# Side-chain changes in a minibinder against Ixodes UK114/IBM1

The target is the putative translation initiation inhibitor UK114/IBM1 from Ixodes.

Target sequence: MYISGQLGIISETLSVVPGGIVPETRLALTNLGKILERGRMNYKNVVKCTVYMADINEVAEMNKVFSEFFGEEPPAQVAFQVARLLLDARVAIEAIAVESSD

Starting binder sequence: DAEERFKKLVDDVKDIIENAENFSEEEKEELYAELEEYEEAFVENGGSEDDVESLFAWGTRVAIQS

Backbone model:
């Protein structure tokens, strides 16, 4: 299952959540979780994340939030700086998830 | 409102394409043509939420590649 980049936005209003990288990362991962639930999966099914950031200097703060969601066995992660994200978001999180066999 | 959200996305995607460093002029022309298709579909479908969602997903991919 390939999950397109999730932003820290409220989909109904297309509003970037205020407060900077921490709340944006939290909402992006929450939005990712909603997609996983529709696929009858959860965060433990995620095997890889690609994180696109407007400012790579915020990567440490992003990673603190990331670890809150994935815990002890996180997915493989790469982070890249991009020129700009849609709606001036600070972060977009793309993921690959694999169903559990049992 | 769906129309307001769609216009917001269109304007933002245009700005991303215009300022992108990783697209050739030919690629920018193709992206503008594709954006016009999203705009036409929105009008044809009466301003549907599905068209807003489709533009959002596509625009996110365009931004990542820019």
């Amino acid at each position: 299952m390939y999950i397109s980049g999730q932003l820290g936005i409220i989909s109904e209003t297309l509003s970037v959540v205020p407060g900077g990288i921490v709340p944006e990362t939290r909402l992006a991962l929450t939005n990712l979780g909603k997609i996983l639930e529709r696929g009858r999966m959860n965060y433990k099914n995620v095997v890889k994340c690609t994180v696109y950031m407007a400012d790579i200097n915020e990567v440490a703060e992003m990673n603190k939030v990331f670890s809150e969601f994935f815990g002890e066995e996180p997915p493989a992660q790469v982070a890249f700086q991009v020129a700009r994200l849609l709606l001036d978001a600070r972060v977009a999180i793309e993921a690959i998830a694999v169903e559990s066999s049992d | 409102d769906a129309e307001e959200r769609f216009k917001k996305l269109v304007d933002d995607v245009k700005d991303i394409i215009e300022n992108a460093e990783n697209f050739s002029e030919e690629e920018k022309e193709e992206l503008y043509a594709e954006l016009e298709e999203y705009e036409e579909a929105f009008v044809e479908n009466g301003g549907s939420e599905d068209d807003v969602e489709s533009l959002f997903a596509w625009g996110t991919r365009v931004a990542i590649q820019s």

All structures and effects on binding described here are computational predictions, and none has been measured in an experiment.

## 1. Leu9Tyr

Each variant is compared with the reference, the best design so far, which at this point is the starting binder. The first mutation, Leu9Tyr in helix 1 of the binder, is predicted to be strongly deleterious.

The original leucine lies against Leu14, Leu86 and Leu87 of the target, a hydrophobic patch formed by loop residues. Tyrosine keeps only the contact with Leu87. Its neighbors in the binder suffer too: Lys8 loses its hydrogen bond to the backbone of target Leu14, and Asp12 no longer rests against target Leu86. A likely explanation is that the long, rigid ring does not fit among the leucines and disturbs the seating of the helix. Leu9 is retained.

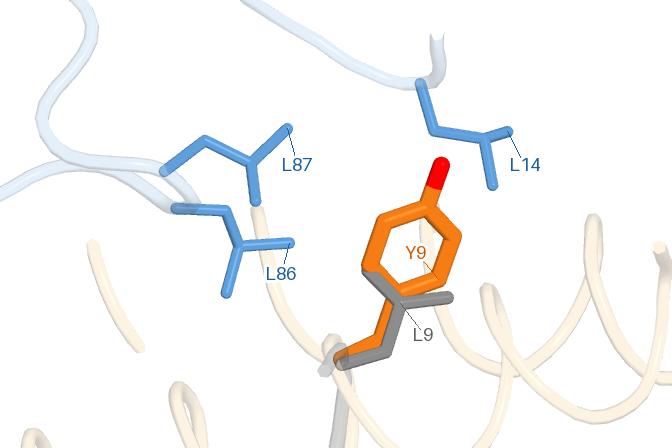
Leu9Tyr beside target Leu14, Leu86 and Leu87, with the old side chain in gray, the new one in orange and the target residues in blue. Dashes in these pictures mark polar contacts in a single prediction; only those that persist from model to model count as bonds in the text.

## 2. Lys8Ala

Shortening the adjacent binder residue with Lys8Ala has a negative predicted effect.

Lys8 donates a hydrogen bond to the backbone of target Leu14 and also lies against target Leu87. Lysine suits such a double role because it carries a polar amino group at the end of a flexible hydrocarbon chain. Alanine makes no lasting contact with the target, which probably accounts for the decline, although this variant cannot separate the value of the hydrogen bond from that of the packing. The lysine stays.

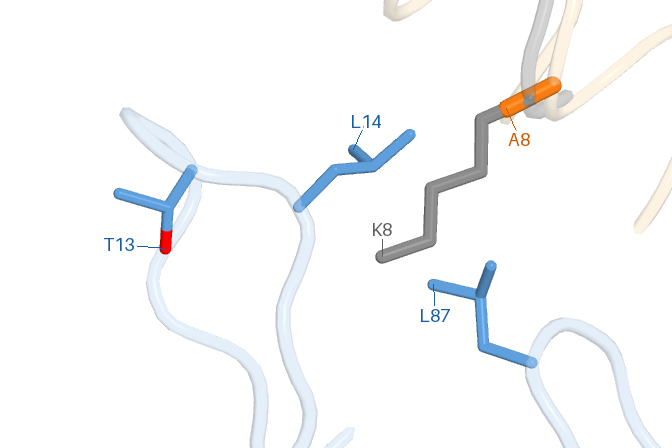
Lys8Ala with target Thr13, Leu14 and Leu87.

## 3. Phe56Tyr

In helix 3 of the binder, Phe56Tyr is predicted to be neutral.

The phenylalanine ring contacts Leu7, Ile9, Leu14 and Leu86 of the target. Tyrosine preserves this packing except at Leu14, and it adds a hydrogen bond to the backbone of target Leu7. A hydroxyl group entering a hydrophobic site must give up its interactions with water, so the new bond may do little more than repay that cost. The reference is unchanged.

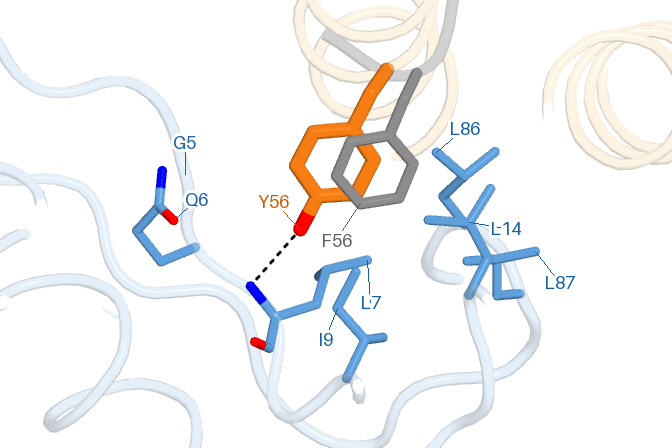
Phe56Tyr among target residues including Leu7, Ile9, Leu14 and Leu86.

## 4. Phe56Leu

At the same binder position, Phe56Leu comes out ahead in the prediction.

Leucine contacts only target Ile9, giving up the packing that phenylalanine makes with target Leu7, Leu14 and Leu86. The contacts alone therefore do not explain the gain. One possibility is that a smaller aliphatic side chain lets the helix settle more comfortably than either aromatic ring does, while still offering a hydrophobic surface. Phe56Leu is carried forward, and this variant becomes the reference.

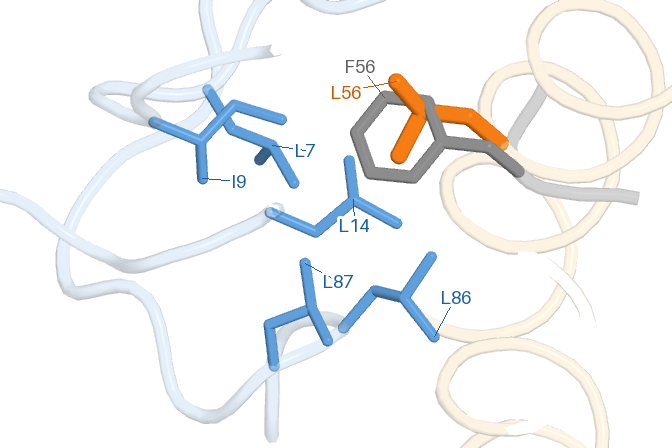
Phe56Leu with target Leu7, Ile9, Leu14, Leu86 and Leu87.

## 5. Val13Arg

The prediction for Val13Arg, in binder helix 1, is strongly negative.

Val13 only grazes target Leu86. With arginine in its place, the complex cannot be modelled with confidence, so no particular contact can be described as gained or lost. A long, charged side chain may be hard to accommodate beside the target's leucines, or it may upset the binder's own packing, but both explanations are tentative. The valine is kept.

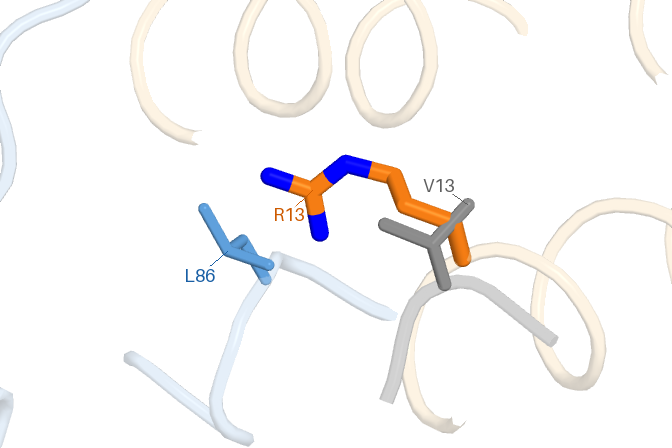
Val13Arg near target Leu86.

## 6. Ala57Glu

The binder mutation Ala57Glu, in helix 3, leaves the prediction essentially unchanged.

Alanine makes only marginal contact with target Ser4. The longer glutamate reaches this loop residue, lies against it and forms a hydrogen bond with it. Serine is a reasonable partner for a carboxylate, but both groups can also bond to water, and exchanging one partner for another may yield little net benefit. The mutation is not adopted.

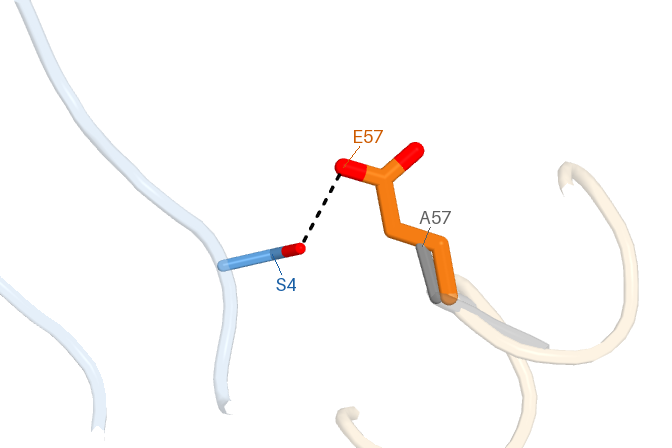
Ala57Glu next to target Ser4.

## 7. Asp12Ile

Replacing an acidic residue in binder helix 1, Asp12Ile falls far behind the reference in the prediction.

Asp12 forms a salt bridge with target Arg84, rests against Leu86 and accepts a hydrogen bond from the backbone of Leu87. Isoleucine has none of these interactions and instead lies against Leu87. The changes spread through the binder: Arg5 loses contact with target Thr13, and both Lys8 and Leu9 lose contact with target Leu87. New packing of binder Lys8 on target Leu14, and of binder Ile64 on target Leu85, does not compensate.

Isoleucine branches at its beta carbon, placing nonpolar bulk close to the helix backbone. That shape may crowd the target loop and shift the helix. Because the polar interactions vanish at the same time, this variant alone cannot show whether they matter. The reference keeps Asp12.

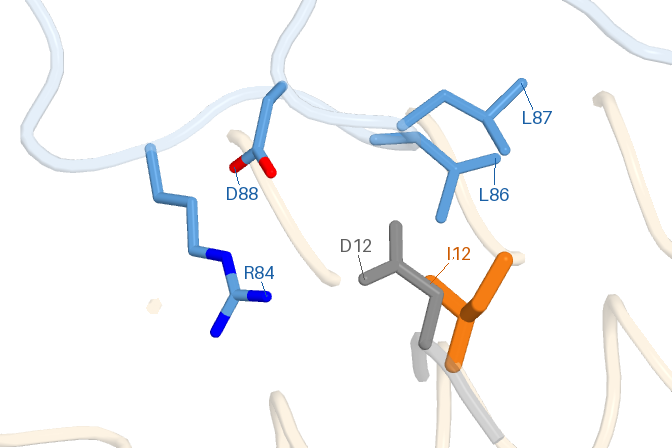
Asp12Ile with target Arg84, Leu86, Leu87 and Asp88.

## 8. Ala63Asp

Near the end of binder helix 3, Ala63Asp is predicted to be highly deleterious.

In the reference, the methyl group of Ala63 sits against target Leu85 and Leu86. Aspartate keeps these contacts and adds a hydrogen bond to the backbone of Leu86, while binder Ile16 loses its packing against target Arg84. The probable difficulty is that a charged group is pressed against hydrophobic side chains, at a cost in lost hydration that the new bond cannot cover. Aspartate is also a poorer helix former than alanine. Ala63 remains in place.

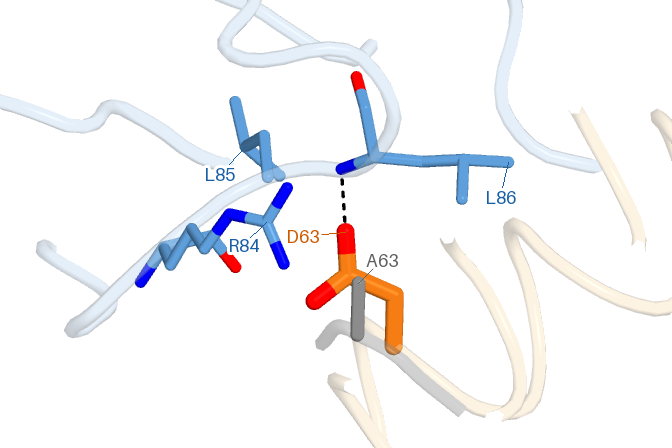
Ala63Asp beside target Arg84, Leu85 and Leu86.

## 9. Arg5Leu

Early in binder helix 1, Arg5Leu has no appreciable predicted effect.

Arginine lies against Thr13 and Leu14 of the target, and leucine contacts the same residues. This suggests that the hydrocarbon portion of arginine supplies the packing and that its positive charge is dispensable here. With no advantage to the change, Arg5 is retained.

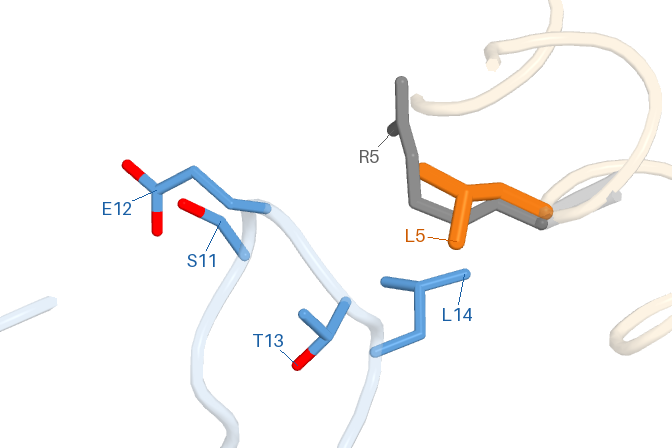
Arg5Leu along target Ser11, Glu12, Thr13 and Leu14.

## 10. Ala57Gln

A second substitution at binder position 57, Ala57Gln, is predicted to be neutral.

Like alanine, glutamine merely brushes target Ser4. Alanine, glutamate and glutamine thus perform similarly whether or not they form a hydrogen bond to the serine. The position appears to be a tolerant one at the margin of the interface, and the reference keeps its alanine.

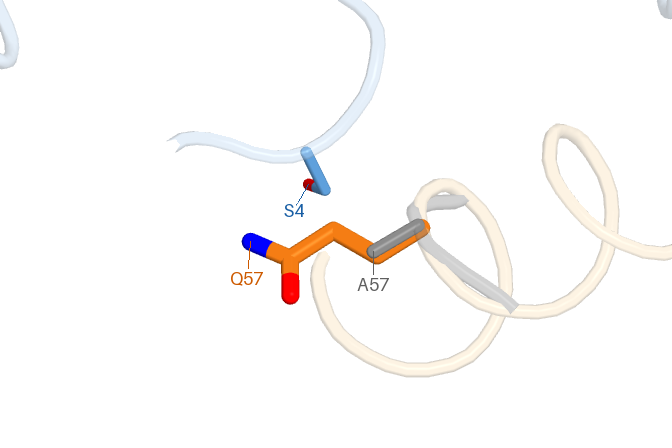
Ala57Gln near target Ser4.

## 11. Asp12Gln

The binder variant Asp12Gln comes out level with the reference in the prediction.

Glutamine preserves the hydrogen bond to the backbone of target Leu87 and packs against that residue instead of Leu86. Being uncharged, it cannot form the salt bridge with target Arg84. The absence of a penalty suggests that this bridge contributes little overall, and that its loss is not the main problem with isoleucine. The mutation is not carried forward.

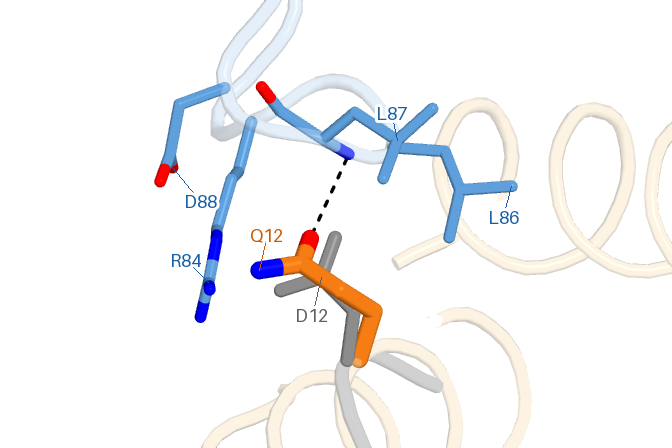
Asp12Gln with target Arg84, Leu86, Leu87 and Asp88.

## 12. Asp12Glu

Lengthening the binder's acidic side chain with Asp12Glu is also neutral in the prediction.

Glutamate maintains the salt bridge with target Arg84 and lies against Leu87, but it lacks the backbone hydrogen bond and the packing on Leu86. Binder Lys8 and Leu9 lose contact with target Leu87, and binder Ile16 loses contact with target Leu86. Taken together, glutamine and glutamate indicate that either polar interaction can be spared. Both are flexible and unbranched at the beta carbon, which may be why they are tolerated. Asp12 stays for this comparison, and the reference is unchanged.

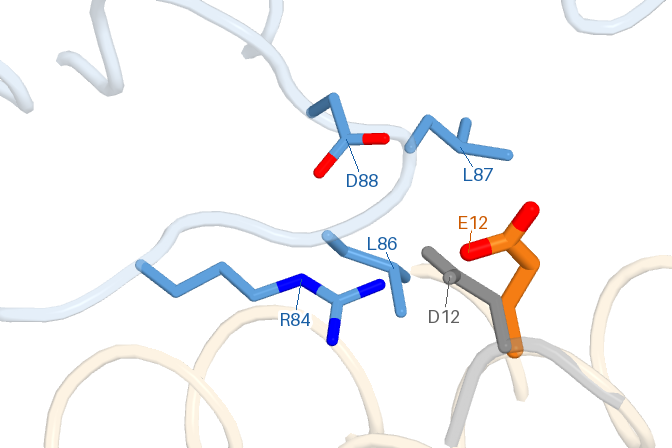
Asp12Glu alongside target Arg84, Leu86, Leu87 and Asp88.

## 13. Ile16Met

Further along binder helix 1, the predicted effect of Ile16Met is negative.

Isoleucine lies against both Arg84 and Leu86 of the target, whereas methionine contacts only Leu86. Although arginine is charged at its tip, its hydrocarbon stem offers a surface for hydrophobic packing. The compact, branched isoleucine may cover that surface better than the slender, flexible methionine. Ile16 is kept.

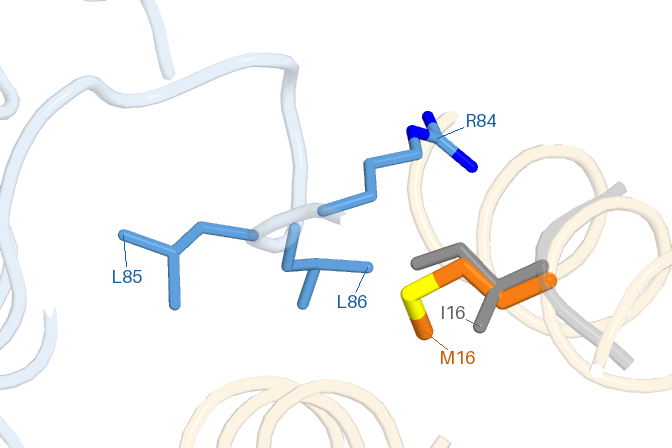
Ile16Met with target Arg84, Leu85 and Leu86.

## 14. Leu9Ile

Exchanging binder Leu9 for its isomer, Leu9Ile, is predicted to be neutral.

Isoleucine keeps the contact with target Leu14 but not those with Leu86 and Leu87. Tyrosine at this position, by contrast, loses Leu14 and disturbs neighboring interactions. The comparison suggests that a medium-sized aliphatic side chain against target Leu14 is sufficient. The reference continues with leucine.

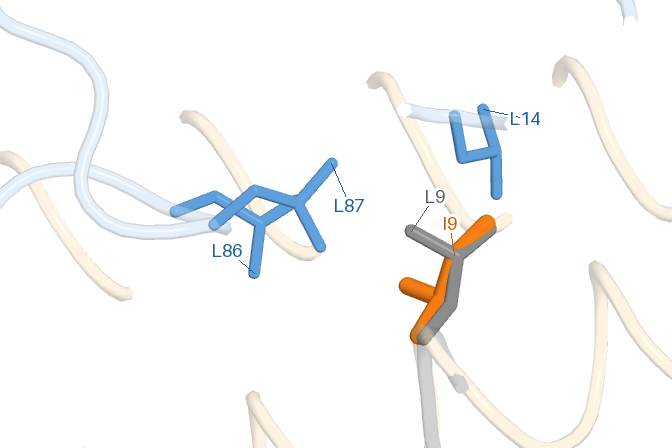
Leu9Ile beside target Leu14, Leu86 and Leu87.

## 15. Asp12Ala

Trimming binder position 12 to a methyl group with Asp12Ala is predicted to be beneficial.

Alanine still rests against target Leu86, but it gives up the salt bridge with Arg84 and the hydrogen bond to the backbone of Leu87. Binder Lys8 gains a hydrogen bond to the backbone of target Thr13 and packing against target Leu14. Meanwhile, binder Arg5, Leu9 and Ile16 lose their contacts with target Thr13, Leu87 and Leu86, respectively.

The series at this position is more consistent with a preference for small size than for charge. Alanine favors helix formation and may allow a closer fit without burying a polar group. Aspartate, glutamate and glutamine may offset their greater size through polar interactions, whereas isoleucine brings rigid bulk with no such compensation. Asp12Ala joins Phe56Leu in the new reference.

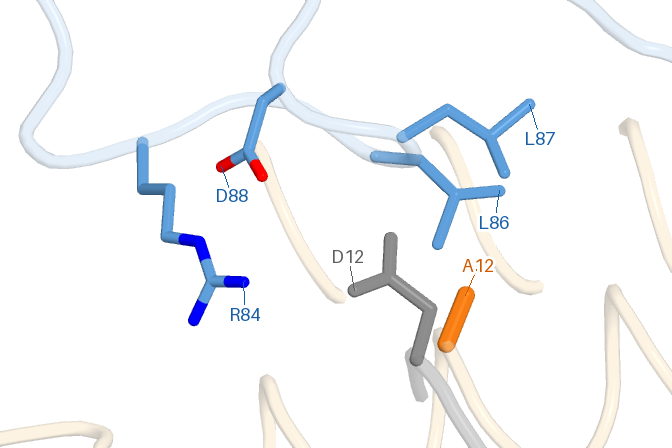
Asp12Ala with target Arg84, Leu86, Leu87 and Asp88.

## 16. Lys14Arg

The conservative mutation Lys14Arg in binder helix 1 neither helps nor harms in the prediction.

Neither side chain makes a persistent contact with the target, and the positive charge is preserved, so there is little reason to expect a difference. Lys14 is retained.

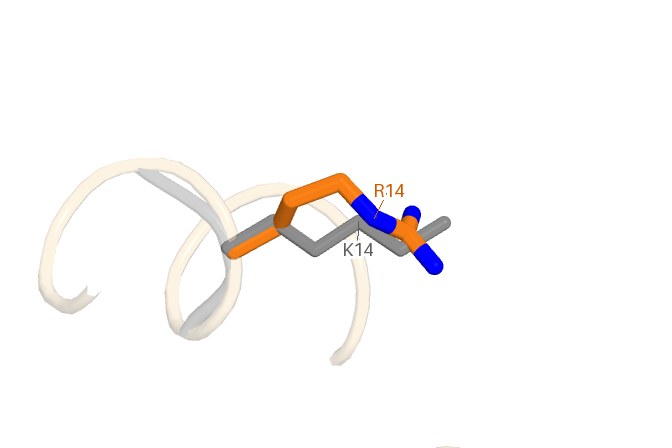
Lys14Arg, with no target residue close enough to be drawn.

## The resulting design

The best design is variant 15, which combines Phe56Leu and Asp12Ala. It comes out far ahead of the starting binder in the prediction, and its interface is modelled with confidence.

Final binder sequence: DAEERFKKLVDAVKDIIENAENFSEEEKEELYAELEEYEEAFVENGGSEDDVESLLAWGTRVAIQS

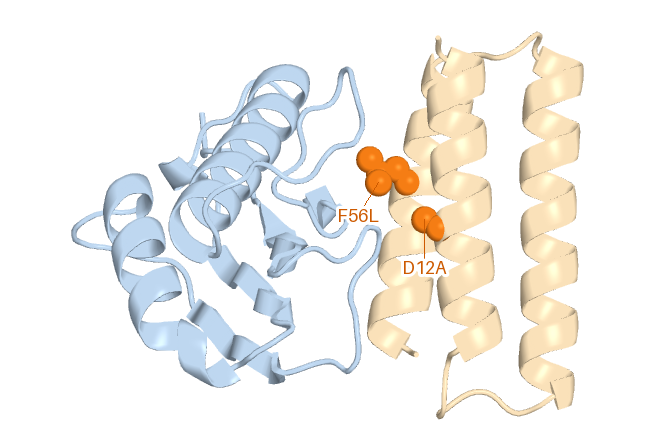
The final complex, with the target in pale blue, the binder in pale orange and the side chains that differ from the start as orange spheres.

## What the predictions favor for this target

The predictions favor compact hydrophobic side chains against the target's leucine-rich loops. On binder helix 1, these are leucine or isoleucine at position 9 against target Leu14, alanine at 12 against Leu86, and isoleucine at 16 against Arg84. Binder Lys8 adds the reach to bond with the backbone of target Thr13 and Leu14 while packing on Leu14 and Leu87. On helix 3, the preferences are leucine at 56 against target Ile9 and alanine at 63 against Leu85 and Leu86.

The final model also has salt bridges from binder Asp15 to target Arg84 and from binder Glu53 to target Arg38, and packing of binder Thr60 on target Gly5 and binder Ile64 on target Tyr52. No mutation tests their importance. Binder positions 5, 14 and 57 tolerate the substitutions tried.

The changes to avoid in the binder are a large aromatic ring at 9, beta-branched bulk at 12, a negative charge at 63, truncation of Lys8, methionine at 16 and, for less certain reasons, arginine at 13. Across this interface, a comfortable fit appears to do more for predicted binding than an added hydrogen bond or a broader set of contacts.